A nanobody against 2-hydroxy-6-oxo-6-phenylhexa-2,4-dienoate hydrolase

The target hydrolase: MKFYRLGKKENPVIFLLPGTCCHWKANFGGVIPLLTDVFQVVCVSYDGFDETEQTEFPDMLTETKRLESYIQKKFGGRICAAYGCSLGGSFVGLLIQRRKIQIEHGILGSSDLDQAGALKAGLEAALISGILARMFRKGTLPGFMKKRLEKKPPKEQEYYQKMLEMFGVGSTRMSFVTVRSIRRQFYSDLVTPLETDISVPGTTIHCFYAAKMGEEYLQRYQKHFRQPDIRRQELQHEELLVSYPEKWAEEVKSCCGLLHL

The starting nanobody: QLQLVESGGGLVQAGGSMRLSCAASRNIEYVQYGWHRQAPGKQRELVAKIFLGYPNYADSVKGRFTISRDNTKNTVYLQMNSLKVEDTAVYYCAAKDLSTGEDYWGQGTQVTVSS

Predicted complex (target, then binder):
Amino acid sequence: MKFYRLGKKENPVIFLLPGTCCHWKANFGGVIPLLTDVFQVVCVSYDGFDETEQTEFPDMLTETKRLESYIQKKFGGRICAAYGCSLGGSFVGLLIQRRKIQIEHGILGSSDLDQAGALKAGLEAALISGILARMFRKGTLPGFMKKRLEKKPPKEQEYYQKMLEMFGVGSTRMSFVTVRSIRRQFYSDLVTPLETDISVPGTTIHCFYAAKMGEEYLQRYQKHFRQPDIRRQELQHEELLVSYPEKWAEEVKSCCGLLHL
Amino acid sequence: QLQLVESGGGLVQAGGSMRLSCAASRNIEYVQYGWHRQAPGKQRELVAKIFLGYPNYADSVKGRFTISRDNTKNTVYLQMNSLKVEDTAVYYCAAKDLSTGEDYWGQGTQVTVSS
């Protein structure tokens, strides 16, 4: 697991946790410059998803422990914030519930917090890993998906294009990623438990609720967290991050009480 | 200390194309490069920026201009297509070192679009 540090060392520390199968540069490259004015930014690069290492993704819990060890060693076990893009929000939840480090502000970015039994999780991980591994190797969309995208309204096409760019589609840059790492990440995210009614003294939990995902995700945030700060957005999954980066950065800073600094 | 030197400006007819170049005197590990412009009597405005290969554009130039970076030459380009008279301005290269917070500016290059 690699960690990339940007910004002034005296600034409050924020960790950026990528989404499912995302490279840290593709996920956060457009927003890092908007944070470094007030944060020391630590970009997390998961095992199996960093081209400079020959690792494979183990599982959610193992990676969470590696995150904790790094935060303990480099930051004395305390950070200002952690932002999780999609799957990264499951990591934020795990870090908070385990209480091995102190996080002042945990921010979940459009996270689904989906849970499944081992059989369903195994089937879904196998299917998705095959499709995504092919997309990474070829650097292109499957033809049927490309045709469906071309039929959408231009505004929706722009959003989906930005999402595909975030996943590294359109180049072979992600071709080093193994089917095993993809499968393990999808599977372990589905089967790794997240507690209910999570409340940790000194930690505020913020949820970027993308309302176009559906009301069931609001209910999941309210189930898992006691009195979460729900920030409702009339947007699609991660649309705030990919389409409105300045507003995204303002919301992140607002969560931490650092807006207008 | 970073030096930025713009080149490629000049006179062009409306509908034409031009490429601006910005040579940086050294490599910076985590740097955001950008192009800004200042038309006569107007404030300087962002045109395009790039960080880690991820570009962003002002709405007024989206689809017509392309920013790119050649890491091997420490050079940033602005390809300007379908130029309009309202694109006439002095164009400035900028760099922001994200590790130190330092901003660097070039001296600017004139772009004049004639009807």

The site joined the target's strand residues Tyr4 and Leu6, and the loop at Gly7 and Lys8, to a stretch of helix and loop from Trp24 to Asp37, with Glu246 nearby. The nanobody met it with Tyr30 and Gln32 of CDR1, Phe51, Leu52 and Tyr54 of CDR2, and Leu98 of CDR3 (numbered sequentially, not by an antibody scheme). All structures and effects described here were computed, and none was measured.

The first step changed the binder's leucine 98 to aspartate. The leucine lay against target Pro33 and shared a backbone hydrogen bond with Gly7. The swap was predicted to diminish binding. Asp98 kept the bond but traded Pro33 for Leu6, and polar contacts appeared elsewhere, including a salt bridge from binder Lys62 to target Glu246. These apparently could not repay the cost of placing a charge against nonpolar groups.

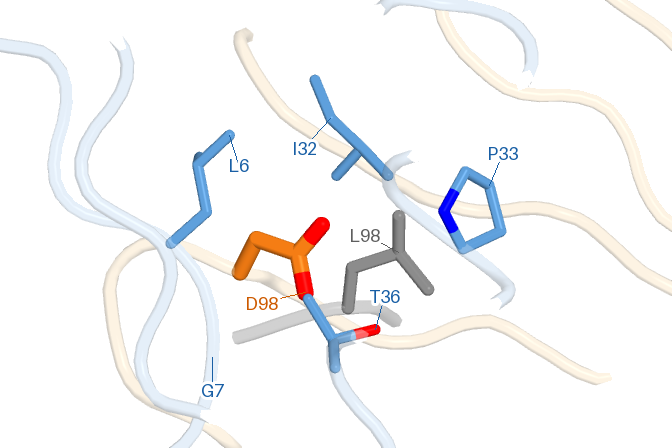
Binder leucine 98 (gray) to aspartate (orange), with target Leu6, Gly7, Ile32, Pro33 and Thr36 in blue. In every panel, a dashed line is a polar contact in that particular model; only those that persist from model to model count as bonds in the text.

Next came threonine 100 to aspartate, at a CDR3 position that only grazed target Lys8. This was predicted to be neutral and was not kept. Despite its opposite charge, the aspartate likewise only brushed the lysine and formed no salt bridge.

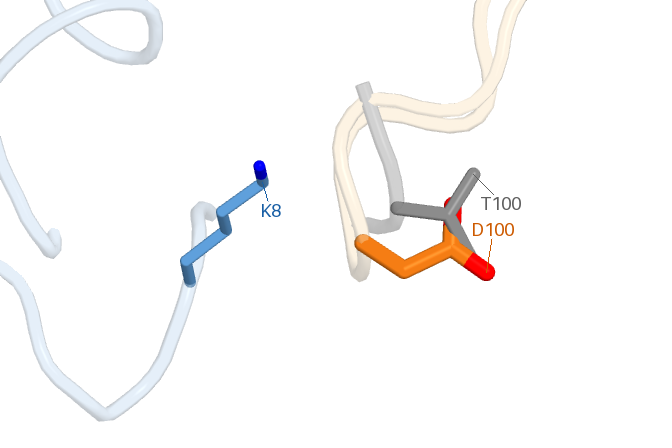
Binder threonine 100 to aspartate, beside target Lys8.

Swapping serine 99 to tryptophan enlarged a CDR3 residue that scarcely reached target Gly7. The result was computed to be unfavorable, and serine stayed. The indole rested on target Arg5 and Leu6, so contact had increased, leaving the setback unexplained.

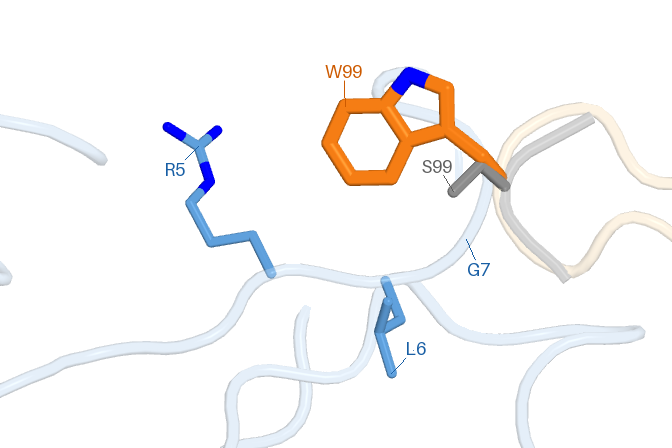
Binder serine 99 to tryptophan, with target Arg5, Leu6 and Gly7.

The binder's contact with target Gly7 and Pro33 was varied again by changing leucine 98 to threonine. Predicted binding was essentially unchanged, and leucine remained. Thr98 preserved both contacts and also touched target Thr36, suggesting that a smaller, uncharged side chain could serve here.

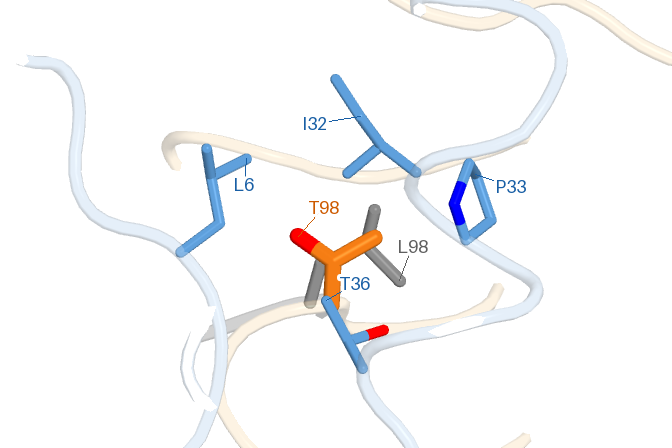
Binder leucine 98 to threonine, among target Leu6, Ile32, Pro33 and Thr36.

In CDR2, leucine 52 to histidine replaced a side chain that leaned on target Trp24 and Lys25. The swap was predicted to be deleterious and was dropped. His52 held on to Lys25 but lost Trp24. The polar imidazole was probably a poorer partner for an indole and the hydrocarbon stem of a lysine.

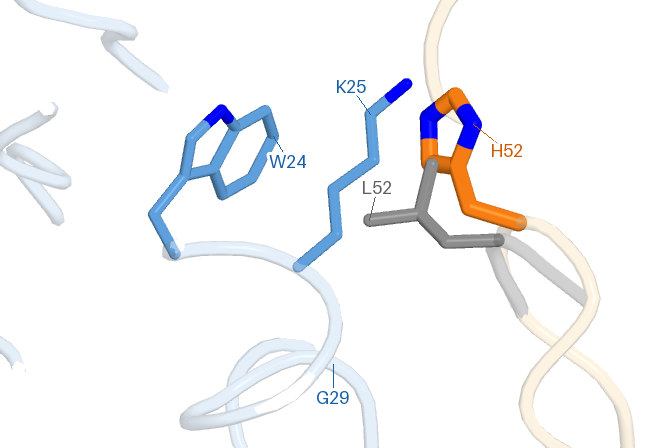
Binder leucine 52 to histidine, with target Trp24, Lys25 and Gly29.

Another step changed leucine 98 to lysine, where the binder covered target Pro33 and bonded to Gly7. This was computed to be strongly unfavorable, and leucine stayed. The nanobody could no longer be placed reliably on the target, so no new contacts could be read. Taken with the aspartate result, this suggested that charge of either sign was unwelcome here.

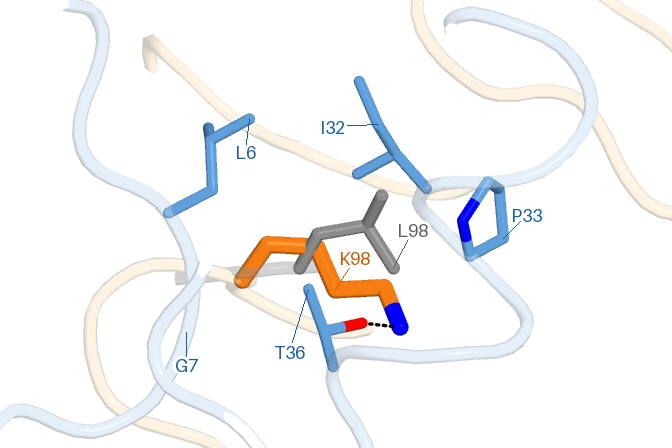
Binder leucine 98 to lysine, with target Leu6, Gly7, Ile32, Pro33 and Thr36.

Proline 55 to threonine altered a CDR2 residue with no consistent contact with the target. It was predicted to boost binding, and this variant became the best design so far. Thr55 made no lasting contact either, so the interface offered no direct explanation. Removing the proline's backbone constraint may have let the loop settle more comfortably.

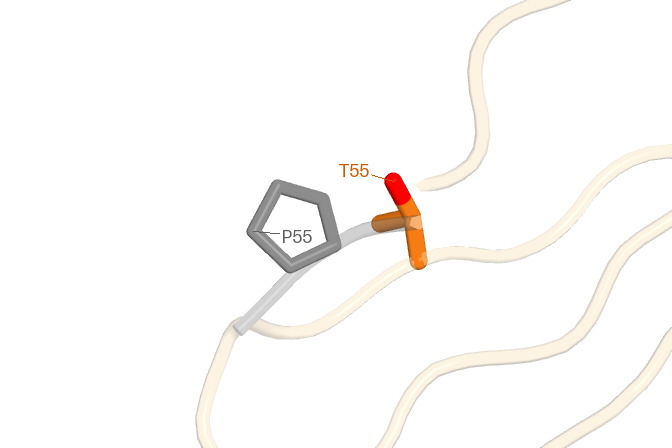
Binder proline 55 to threonine, with no target residue near enough to be drawn.

The neighboring swap, tyrosine 54 to phenylalanine, removed a hydroxyl from CDR2. In the best design so far, the tyrosine hydrogen-bonded to the backbone of target Lys25 and Ala26 and lay over Gly29 and Gly30. The change was computed to be favorable and was carried forward. Phe54 gave up the hydrogen bonds but covered Ala26 and both glycines, while binder Phe51 gained contact with Gly29. Close nonpolar fit seemed to be worth more here than bonds that had to compete with water.

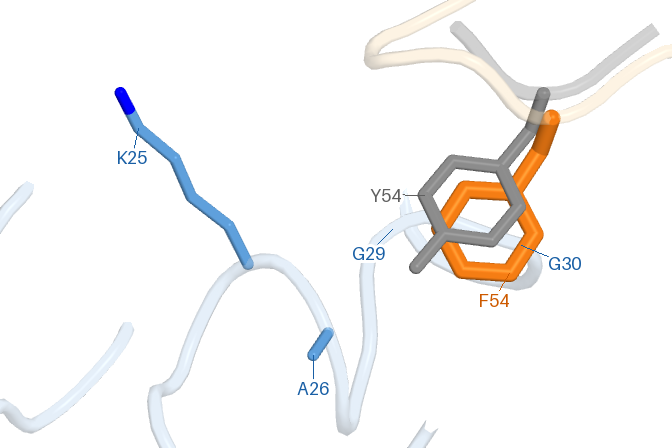
Binder tyrosine 54 to phenylalanine, with target Lys25, Ala26, Gly29 and Gly30.

Glycine 101 to methionine added a side chain where CDR3 had only skimmed target Lys8. Predicted to be beneficial, it joined Thr55 and Phe54 in the best design so far. Met101 lay against target Gly7, Lys8 and Thr36. Its long, flexible side chain probably helped by spanning the two segments of the site.

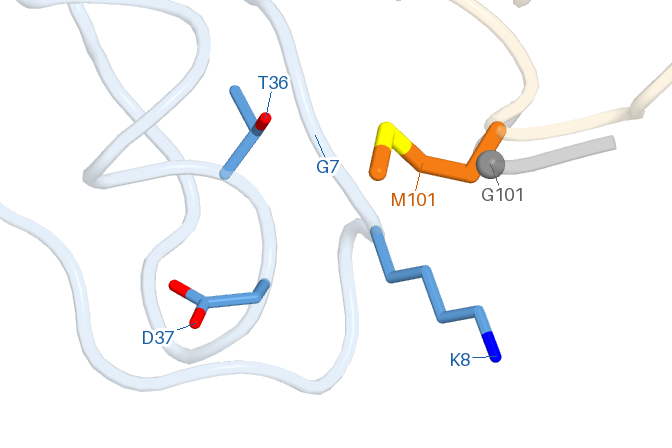
Binder glycine 101 to methionine, with target Gly7, Lys8, Thr36 and Asp37.

The following step, asparagine 56 to aspartate, involved a CDR2 residue in marginal contact with target Glu246. The computed effect was neutral, and asparagine was retained. Asp56 put a negative charge near the glutamate, but water at this edge of the interface may have screened the repulsion.

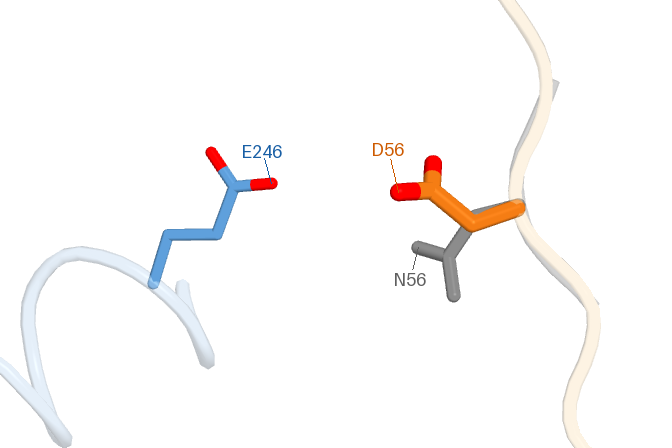
Binder asparagine 56 to aspartate, near target Glu246.

Phenylalanine 51 to isoleucine took away a CDR2 ring that sat on target Gly29, Ile32 and Pro33. This was predicted to diminish binding sharply and was discarded. Ile51 reached only Pro33, and binder Leu98 lost its own contact with that proline. The shorter, branched side chain presumably could not fill the space, hydrophobic though it was.

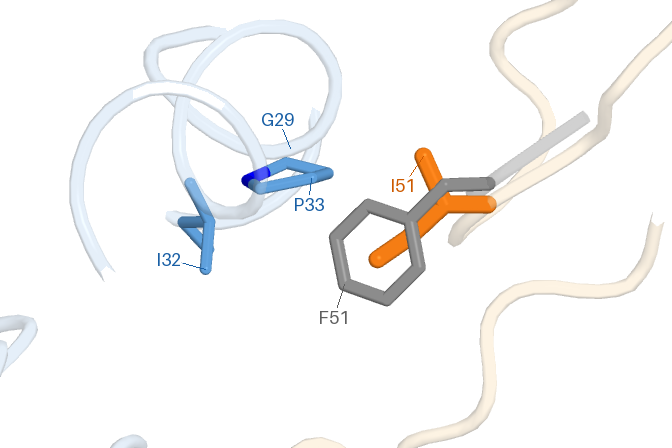
Binder phenylalanine 51 to isoleucine, with target Gly29, Ile32 and Pro33.

Leucine 98 to tryptophan then put a large ring where the binder met target Gly7 and Pro33. The swap was predicted to be severely deleterious, so leucine was kept. Trp98 maintained both contacts and added Thr36, but binder Gln32 came away from Pro33. Since the small threonine had been tolerated, crowding was a plausible cause.

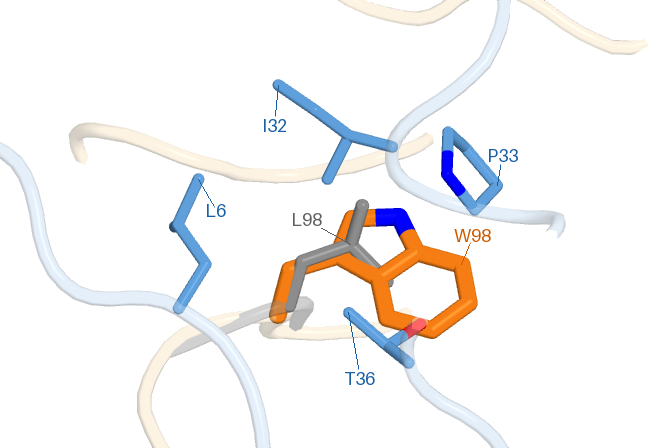
Binder leucine 98 to tryptophan, among target Leu6, Ile32, Pro33 and Thr36.

In CDR1, glutamine 32 to leucine changed another residue resting on target Pro33. It was predicted to be neutral and was not adopted. Leu32 made the same contact, which implied that the amide contributed little of its own.

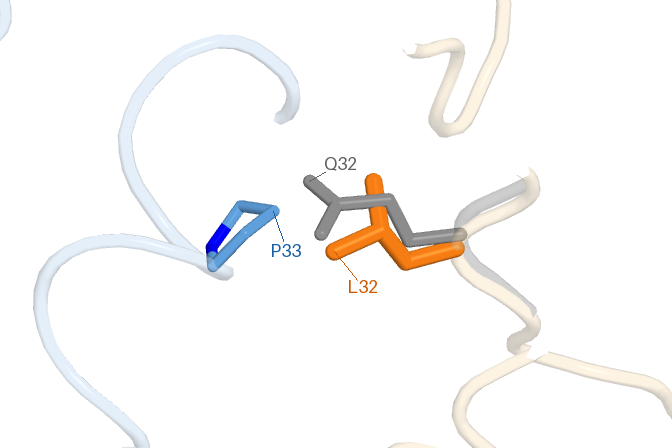
Binder glutamine 32 to leucine, beside target Pro33.

Leucine 52 to phenylalanine revisited a binder residue that by now touched target Lys25 and Gly29. Computed binding stayed about the same, and leucine was left in place. Phe52 met Trp24 and Lys25, while binder Tyr30 lost contact with target Tyr4. A ring evidently fitted, pointing to polarity as the likelier trouble with histidine.

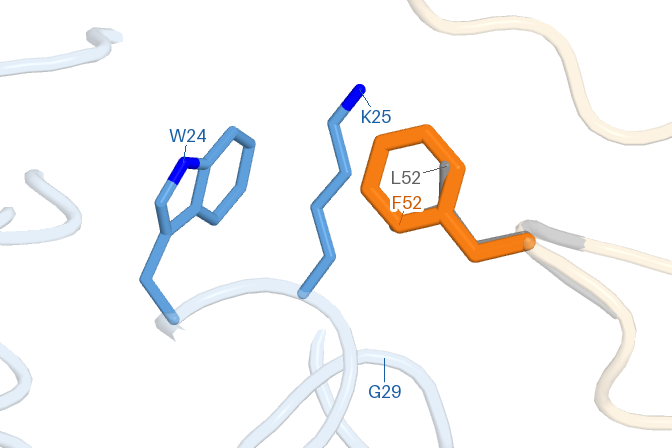
Binder leucine 52 to phenylalanine, with target Trp24, Lys25 and Gly29.

Phenylalanine 54 to glutamine replaced the binder ring covering target Ala26, Gly29 and Gly30. The swap was computed to be unfavorable and was set aside. Gln54 still touched the glycines but lost Ala26. As with tyrosine, a polar group seemed to suit this patch less well than a plain ring.

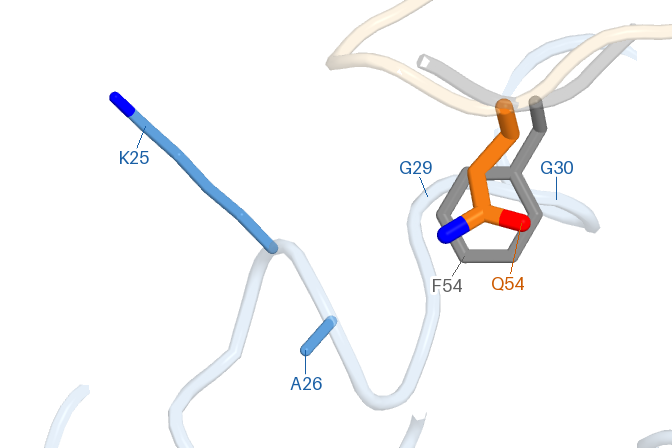
Binder phenylalanine 54 to glutamine, with target Lys25, Ala26, Gly29 and Gly30.

The best design overall combined tyrosine 54 to phenylalanine, proline 55 to threonine and glycine 101 to methionine. It was predicted to bind far better than the starting nanobody, and its interface was modelled with confidence.

Its sequence: QLQLVESGGGLVQAGGSMRLSCAASRNIEYVQYGWHRQAPGKQRELVAKIFLGFTNYADSVKGRFTISRDNTKNTVYLQMNSLKVEDTAVYYCAAKDLSTMEDYWGQGTQVTVSS

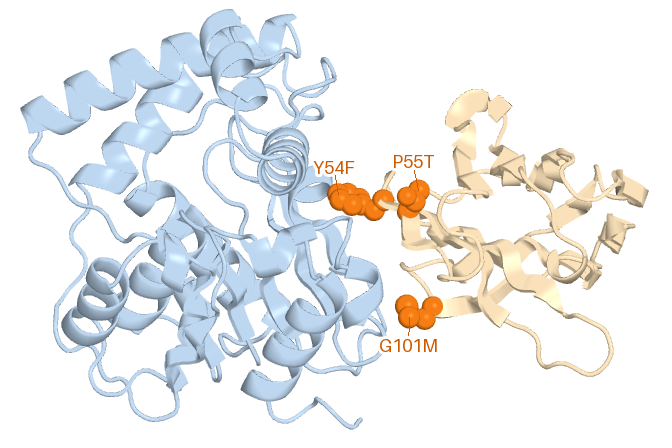
The whole final complex, with the target in pale blue, the binder in pale orange and the changed side chains Phe54, Thr55 and Met101 as orange spheres.

For this target, the predictions favored a largely nonpolar binder surface. They called for phenylalanine at binder position 51, over target Gly29, Ile32 and Pro33, and another at 54, over Ala26, Gly29 and Gly30. Position 98, bonded through its backbone to target Gly7, did best with an uncharged side chain of modest size, and 101 gained from a methionine reaching target Lys8 and Thr36. Leucine or phenylalanine served at 52, glutamine or leucine served at 32, and threonine was preferred to proline at 55. The predictions weighed most heavily against isoleucine at 51 and lysine or tryptophan at 98, and also against aspartate at 98, polar replacements at 52 and 54, and tryptophan at 99.